How does one protein grip a surface that is partly oily and partly charged? Burying hydrocarbon is generally favorable, but a polar group stripped of water needs a new partner. That is the problem posed by our site on the phage XkdN-like tail assembly chaperone protein (TAC), where helices carrying nonpolar and acidic side chains adjoin a mostly polar tail.

The target sequence is: MIKGQTKSGFKYEIEEKRLENYELMEVISKVDSQPLLLPKVIDLLLGEDADKLKDHVRDEDGIVSAEKLFGEIEEIFASQTQVKN

The binder is a nanobody with three variable loops, CDR1 to CDR3, and it starts as: EVQLVESGGGLVQPGGSLRLSCAASGFTLNIYDTIGWVRRAPGKGEELVARIRLIDGATSYADSVKGRFTISADISKNTAYLQMNSLRVEDTAVYYCARGPFSFGSSVSGFDYWGQGTLVTVSS

In silico complex, binder last:
């Protein structure tokens, strides 16, 4: 279980097996060229917590910034840079 | 101990080529890793020269080296490379290999492991 908090304050708990999920690997490798896949990345990574991330990022006008979502996801992956094979 | 070890630097004439290697030790390169080459020339700050995202092999380069440098990685050998062609005097610098987290596009999240650097001198 990977637990942490992003700089903006989003708390997450992720089962390590989700990072080994081939479907996540496949989608995340394509998201730069297909930004519409971002919702699928969030669902595969966070599962039930996906909606919580979107609500966390939503601003006063109700806007969920894709750029902020990307940033949050990148912070979560930053905790994985020391994973050994 | 976690280390990145650079090799392949040296003296070369303008127009020449060098291939730098960066071997990871004490850890295994992960598909979610990003590897970068950063250089520091005399009197200048650090410049991110090239970066590769291991999950899909996506690369980005500084404008100053586009078309001349190629970054690559071989996860099975736990090693990343920088092929430097058509070298110019202004490419003279200490080149550092660095590892950082996965990031989307050309974004840079910073690097948490750095090598000791290898000197590249381009001179007539």
């Amino acid at each position: 279980m990977i637990k942490g908090q992003t700089k903006s304050g989003f708390k997450y708990e992720i089962e390590e097996k989700r990072l080994e999920n081939y479907e996540l690997m496949e989608v995340i490798s394509k998201v730069d060229s297909q930004p519409l896949l971002l919702p699928k990345v969030i669902d595969l990574l966070l599962g039930e917590d996906a909606d919580k991330l979107k609500d966390h990022v939503r601003d006063e006008d109700g806007i969920v910034s894709a750029e902020k979502l990307f940033g949050e996801i990148e912070e979560i992956f930053a905790s994985q840079t020391q994973v050994k094979n | 101990e976690v280390q990145l070890v650079e090799s392949g630097g040296g003296l070369v004439q303008p127009g020449g080529s060098l291939r730098l290697s960066c071997a990871a030790s004490g850890f295994t390169l992960n598909i979610y890793d990003t590897i970068g080459w950063v250089r520091r020339a005399p009197g200048k700050g650090e410049e991110l020269v090239a970066r590769i995202r291991l999950i899909d092999g996506a690369t980005s380069y500084a404008d100053s080296v586009k078309g001349r440098f190629t970054i690559s990685a071989d996860i099975s050998k736990n090693t990343a490379y920088l092929q430097m062609n058509s070298l110019r005097v202004e490419d003279t610098a200490v080149y550092y290999c660095a590892r950082g987290p996965f990031s989307f596009g050309s974004s840079v999240s910073g690097f948490d492991y750095w090598g000791q650097g290898t000197l590249v001198t381009v001179s007539s």

Residues are numbered sequentially along each chain, not by an antibody convention. None of these binders has been made or assayed, so every structure and binding effect is a prediction. Each mutant is built from, and compared with, the best design so far, called the reference.

We begin in CDR3 with Ser103Arg and Phe104Ile. The starting design cannot be placed reliably on the target, so we cannot say what the old residues touch. This pair is expected to reduce affinity. The mutant's placement is equally uncertain, and no contacts tell us whether the added charge or the lost ring matters.

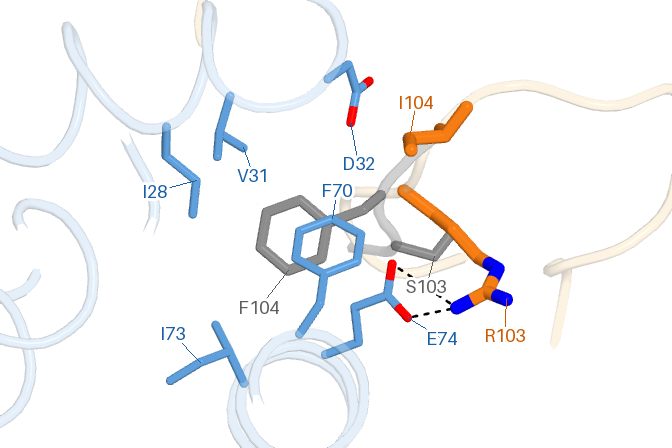
Binder substitutions Ser103Arg and Phe104Ile, with old side chains in gray, new ones in orange, and target residues including Val31, Phe70 and Glu74 in blue. Each close-up shows one of several predicted models, with close polar atoms joined by dashes; the description keeps to bonds found in a majority of the models.

Asp56Glu lengthens an acid in CDR2, while Phe102Tyr adds a hydroxyl to a CDR3 ring, both at positions with unknown partners. The prediction is reduced affinity. No dependable binding geometry emerges to explain it.

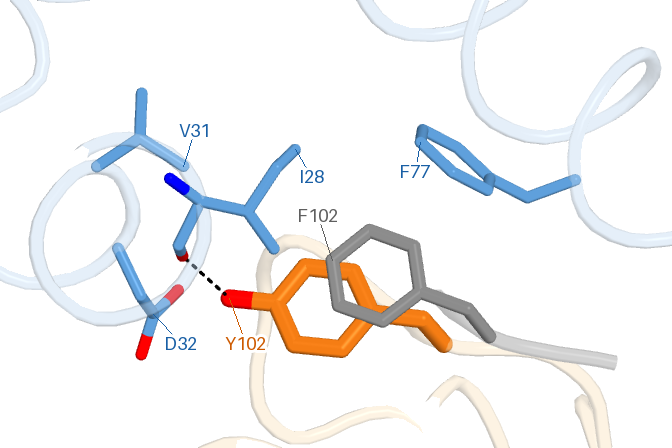
Binder Phe102Tyr, shown with target Ile28, Val31, Asp32 and Phe77.

Now take Asp56Thr with Phe104Leu, removing a charge from CDR2 and an aromatic ring from CDR3. These substitutions are also expected to reduce affinity, and the complex remains too uncertain to interpret.

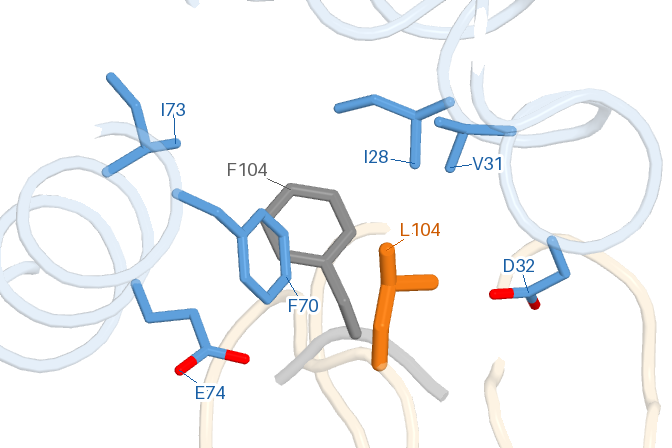
Binder Phe104Leu, with target Val31, Phe70, Ile73 and Glu74.

Pro101Thr frees the CDR3 backbone from proline's constraint and comes paired with Phe102Tyr. Predicted affinity falls. A looser loop could cost more to order on binding, but we have no trustworthy structure to support that idea.

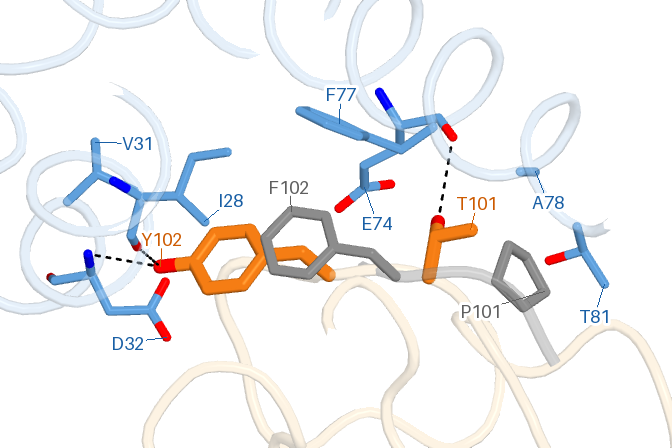
Binder Pro101Thr and Phe102Tyr, with target Ile28, Phe77, Ala78 and Thr81.

Tyr32Met replaces a CDR1 ring with a flexible chain, and Pro101Gln puts an amide in CDR3. Together they are expected to reduce affinity, again without contacts to explain why. The starting design remains the reference.

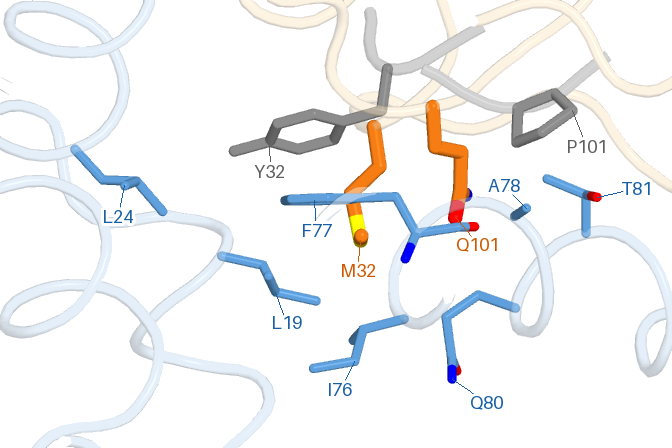
Binder Tyr32Met and Pro101Gln, with target Leu19, Leu24, Phe77 and Thr81.

Consider Asn30Phe in CDR1 with Arg99Glu, a charge reversal in CDR3. Neither old residue has known partners. This mutant is expected to enhance affinity and becomes the reference.

We now have a complex we can read. Binder Glu99 forms a salt bridge with target Lys84, and binder Phe30 grazes target Leu19 and Phe77. An acid plausibly suits the lysine-bearing tail better than arginine does, and a ring suits the nonpolar helix residues, but we cannot divide the credit.

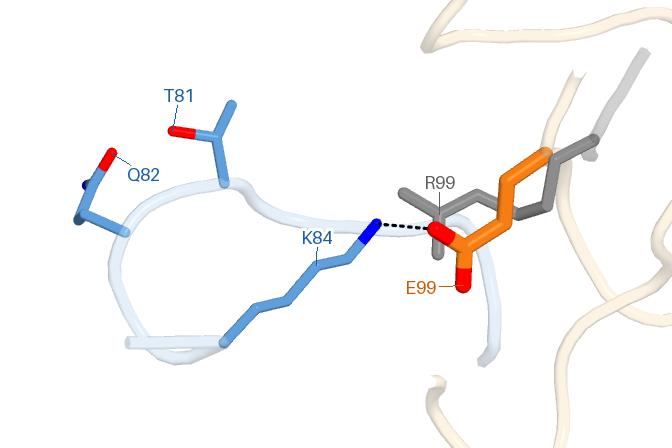
Binder Arg99Glu, with target Thr81, Gln82 and Lys84.

Val108Ser and Gly110Tyr alter two CDR3 residues that make no persistent contact with the target. The pair is expected to enhance affinity, and both are carried forward. Binder Ser108 still has no steady partner, and Tyr110 only brushes target Gln82. These contacts hardly explain the gain. Less exposed hydrocarbon, or a stiffer loop without glycine, might contribute.

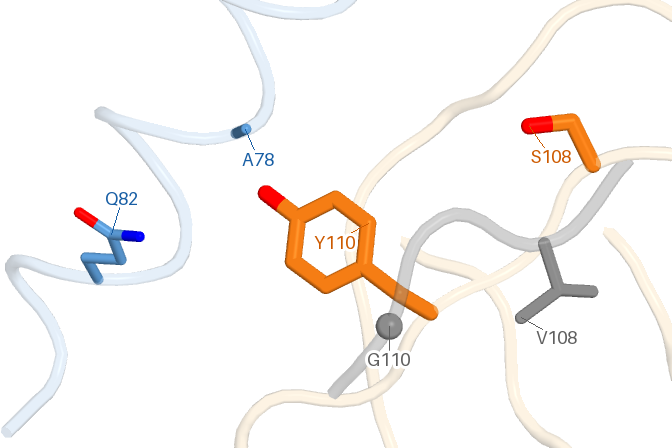
Binder Val108Ser and Gly110Tyr, with target Ala78 and Gln82.

Thr28Asp and Ile31Lys bring two charges into CDR1. In the reference, the threonine has no lasting target contact and the isoleucine lightly touches target Met25. A large reduction in affinity is expected. The mutant can no longer be placed reliably, perhaps because charged groups are costly to bury beside a nonpolar surface.

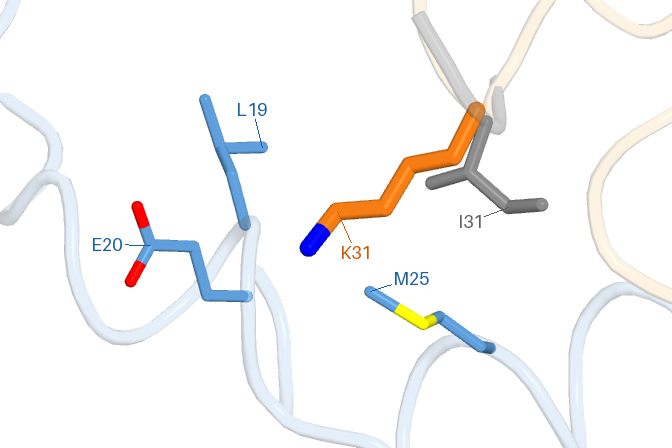
Binder Ile31Lys, with target Leu19, Glu20 and Met25.

Ile55Trp enlarges a CDR2 residue that rests on target Met25, while Phe102Val shrinks a CDR3 residue lying against target Ile28 and Phe77. The combination is expected to reduce affinity sharply, and it leaves no credible binding geometry. Tryptophan may crowd one spot while valine leaves a gap at another. Keeping side chains hydrophobic does not guarantee that they fit.

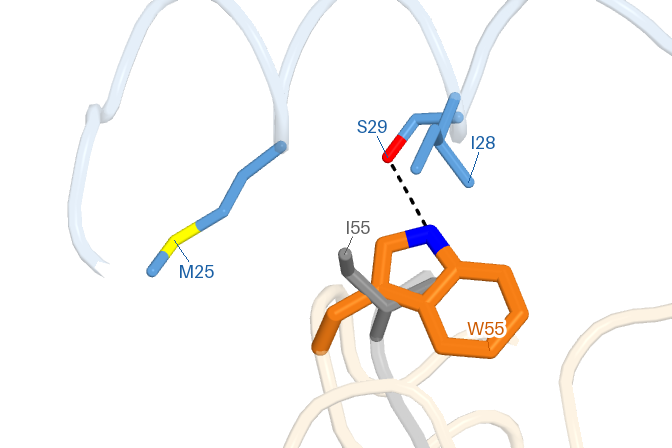
Binder Ile55Trp, with target Met25, Ile28 and Ser29.

Next, Ile55Phe changes the same neighbor of target Met25, and Glu99Arg replaces the acid paired with target Lys84. Affinity is predicted to decline.

Binder Phe55 spreads across target Met25, Ile28 and Ser29, and binder Arg99 hydrogen-bonds to target Thr81. Although other contacts also appear, target Lys84 loses its salt bridges to binder Asp33 and Glu99 and its packing with binder Phe27. These losses may outweigh the gains, so a side chain that touches more need not make a better design.

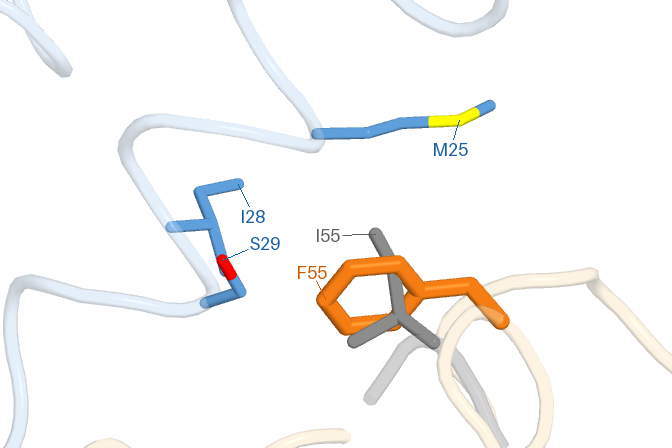
Binder Ile55Phe, with target Met25, Ile28 and Ser29.

Arg53His changes the CDR2 residue that forms a salt bridge with target Asp32, and Phe102Ser changes the ring against target Ile28 and Phe77. This mutant is expected to reduce affinity greatly, and its position on the target becomes uncertain. Histidine is shorter than arginine and mostly neutral, while serine offers little nonpolar surface, so both interactions probably suffer.

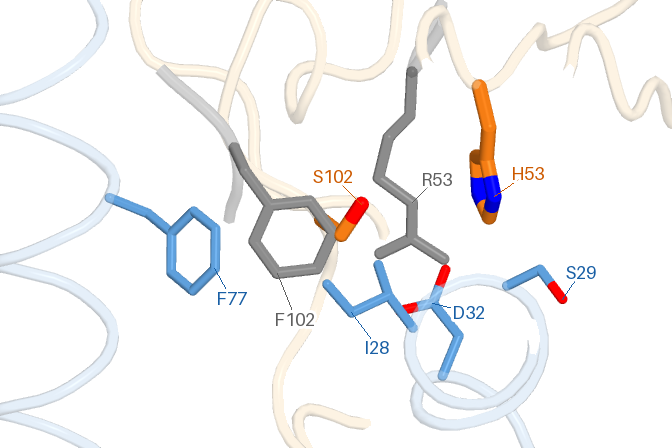
Binder Arg53His and Phe102Ser, with target Ile28, Ser29, Asp32 and Phe77.

Tyr32Ile and Tyr110Met replace two binder tyrosines. The first packs against target Leu19 and Phe77 and hydrogen-bonds to the Leu19 backbone, whereas the second just reaches target Gln82. Predicted affinity drops steeply, and no reliable complex remains. Position 32 is the likelier cause, since isoleucine has neither ring nor hydroxyl, but the pairing prevents a firm assignment.

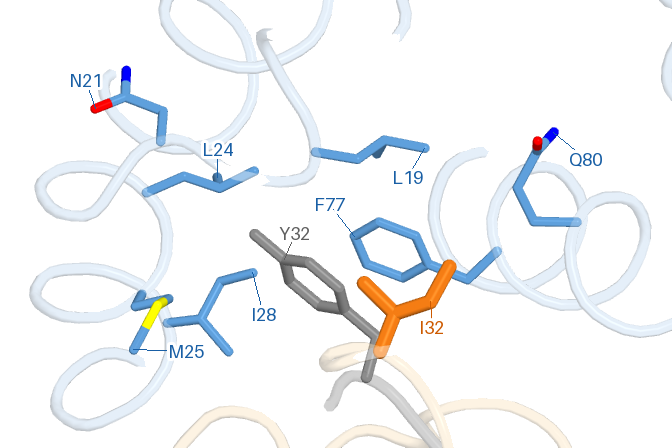
Binder Tyr32Ile, with target Leu19, Leu24, Met25 and Phe77.

Tyr32Gly removes that CDR1 side chain altogether, and Ile55Val shortens the CDR2 residue on target Met25. Here too, affinity is expected to be much reduced, with no settled placement. Both substitutions remove packing surface, and glycine may also loosen the loop.

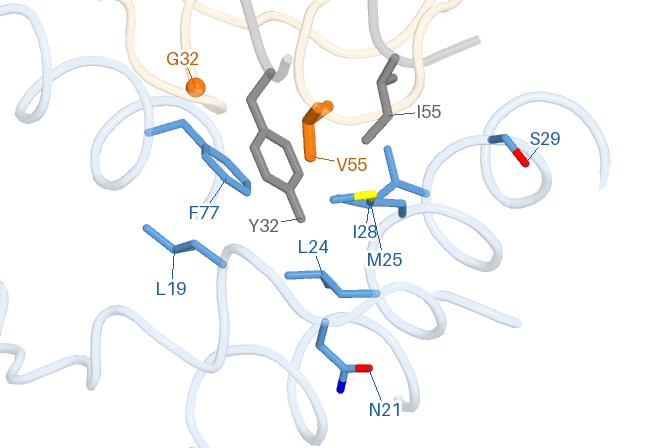
Binder Tyr32Gly and Ile55Val, with target Leu19, Met25, Ile28 and Phe77.

Back in CDR3, Gly100Ile adds a side chain where glycine skims target Thr81, and Tyr113Phe takes the hydroxyl off a ring resting on target Lys84. The pair is expected to enhance affinity, giving us a new reference.

Binder Ile100 has no steady contact, but Phe113 lies against target Val83 as well as Lys84. Binder Phe30 settles onto target Leu19 and Phe77, and binder Phe27 moves from target Lys84 to Gln82. Both salt bridges to target Lys84, from binder Asp33 and Glu99, disappear. Better nonpolar packing apparently compensates, which is plausible because exposed salt bridges often contribute little net stability.

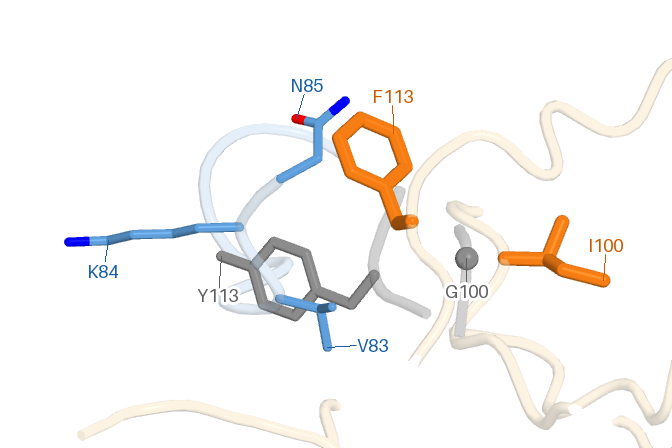
Binder Gly100Ile and Tyr113Phe, with target Val83, Lys84 and Asn85 and the old binder superimposed on the new pose.

Phe30Ser and Phe113Thr exchange two binder rings for small alcohols. The first ring contacts target Leu19, Phe77 and Gln80, and the second contacts target Val83 and Lys84. The expected result is a severe reduction in affinity. The mutant has no dependable orientation, consistent with losing packing at the helices and the tail at once.

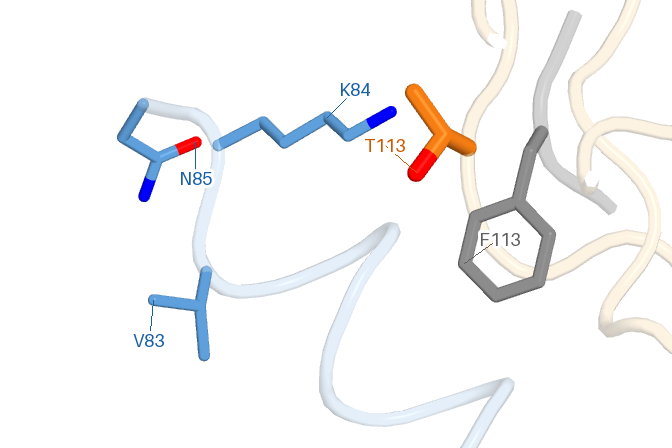
Binder Phe113Thr, with target Val83, Lys84 and Asn85.

Glu99Phe replaces the acid that now leans on target Thr81, while Phe113Tyr restores the hydroxyl to the ring beside target Val83 and Lys84. These substitutions are expected to reduce affinity markedly. The new contacts cannot be assigned, although a bulky ring at binder position 99 may fit poorly against the polar tail.

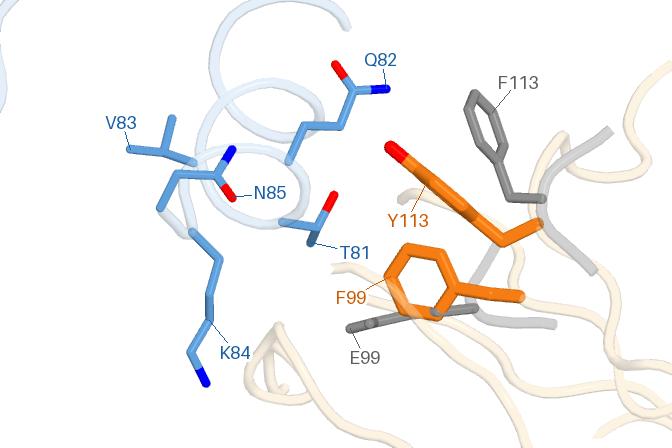
Binder Glu99Phe and Phe113Tyr, with target Thr81 through Asn85.

With Glu99Arg and Phe102Pro, we change that same partner of target Thr81 along with the ring on target Ile28 and Phe77. Modelled affinity is reduced.

Binder Arg99 hydrogen-bonds to the backbone of target Ala78, and binder Pro102 keeps target Phe77 but loses Ile28. CDR3 gains other helix contacts, yet binder Phe27 leaves target Gln82 and binder Asp33 loses its hydrogen bond to target Thr81. The smaller ring and the disturbed tail contacts could each be responsible.

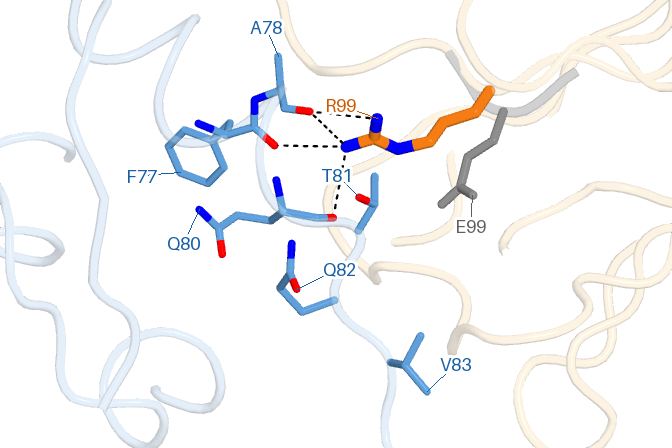
Binder Glu99Arg, with target Phe77, Ala78, Thr81 and Gln82.

Another mutant combines Glu99Arg, at the contact with target Thr81, and Phe113Tyr, at the contact with target Val83 and Lys84. It is expected to reduce affinity.

Binder Arg99 hydrogen-bonds to target Thr81 and the Ala78 backbone, while binder Tyr113 shifts onto target Thr81 and Gln82, bonding to the latter. Once more, binder Phe27 leaves target Gln82 and binder Asp33 loses its bond to target Thr81. The new hydrogen bonds may merely replace bonds to water or to other residues.

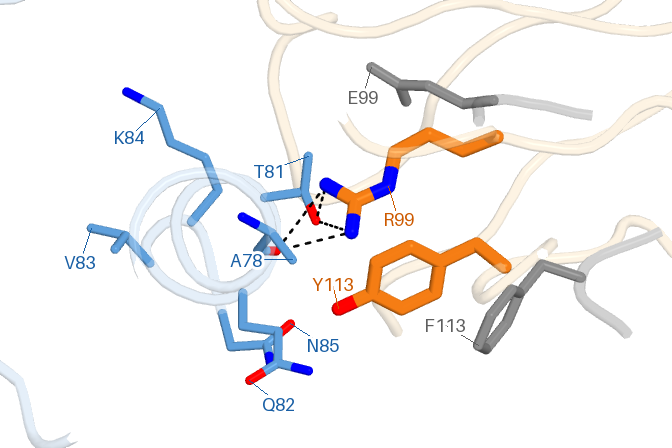
Binder Glu99Arg and Phe113Tyr, with target Ala78, Thr81, Gln82 and Lys84.

Ile100Ala trims a CDR3 residue with no steady partner, and Phe113Leu replaces the ring on target Val83 and Lys84 with a branched chain. Enhanced affinity is predicted, and both substitutions are kept.

Binder Ala100 makes no lasting contact, Leu113 sits against target Gln82, and binder Glu99 stops packing on target Thr81. Framework Val2 of the binder now meets target Lys84, while binder Gly26 and Thr28 hydrogen-bond to target Asn85. The smaller side chains may let the tail settle against CDR1 and the framework.

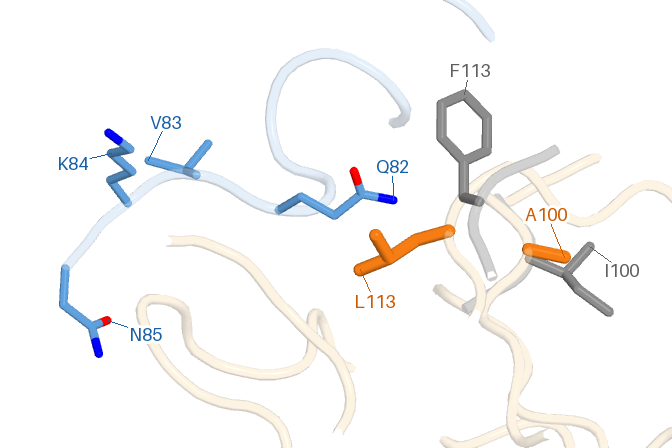
Binder Ile100Ala and Phe113Leu, with target Gln82 through Asn85.

This mutant is the best design overall. Relative to the start it carries Asn30Phe, Arg99Glu, Gly100Ala, Val108Ser, Gly110Tyr and Tyr113Leu. Together these are expected to enhance affinity greatly, although the modelled interface is only moderately certain.

Its sequence is: EVQLVESGGGLVQPGGSLRLSCAASGFTLFIYDTIGWVRRAPGKGEELVARIRLIDGATSYADSVKGRFTISADISKNTAYLQMNSLRVEDTAVYYCAEAPFSFGSSSSYFDLWGQGTLVTVSS

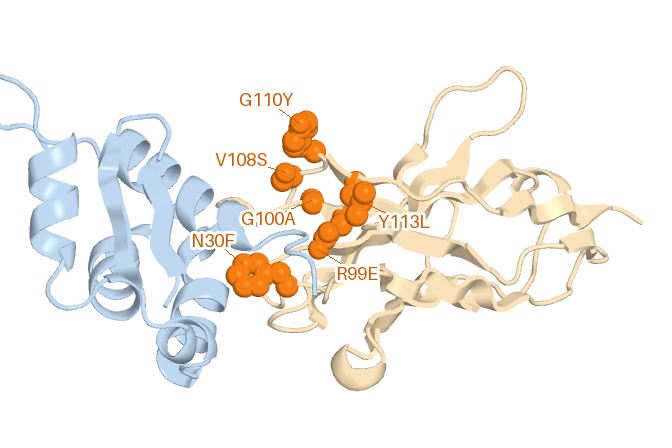
The whole final complex, with the target in pale blue, the binder in pale orange, and side chains that differ from the start as orange spheres.

What, then, does this target want? Because substitutions always come in pairs here, single-position preferences are inferences. On the helices, the predictions favor broad aromatic packing. Binder Phe30 and Tyr32 cover target Leu19 and Phe77, with the tyrosine also bonding to the Leu19 backbone. Binder Phe102 spans target Ile28 and Phe77, and binder Phe104 meets target Val31, Phe70, Ile73 and Glu74. Beside these rings, the binder's medium-sized Ile55 fits target Met25 and Ile28, and its long, positive Arg53 pairs with target Asp32.

At the tail, the predictions favor polar partners with moderate nonpolar bulk: binder Asp33 for target Thr81, binder Glu99, Phe27 and Leu113 for target Gln82, and binder Gly26 and Thr28 for target Asn85. Salt bridges to target Lys84 appear dispensable. In the binder, the predictions argue against replacing the helix-facing rings, resizing Ile55, charging positions 28 and 31 together, or putting arginine or phenylalanine at position 99.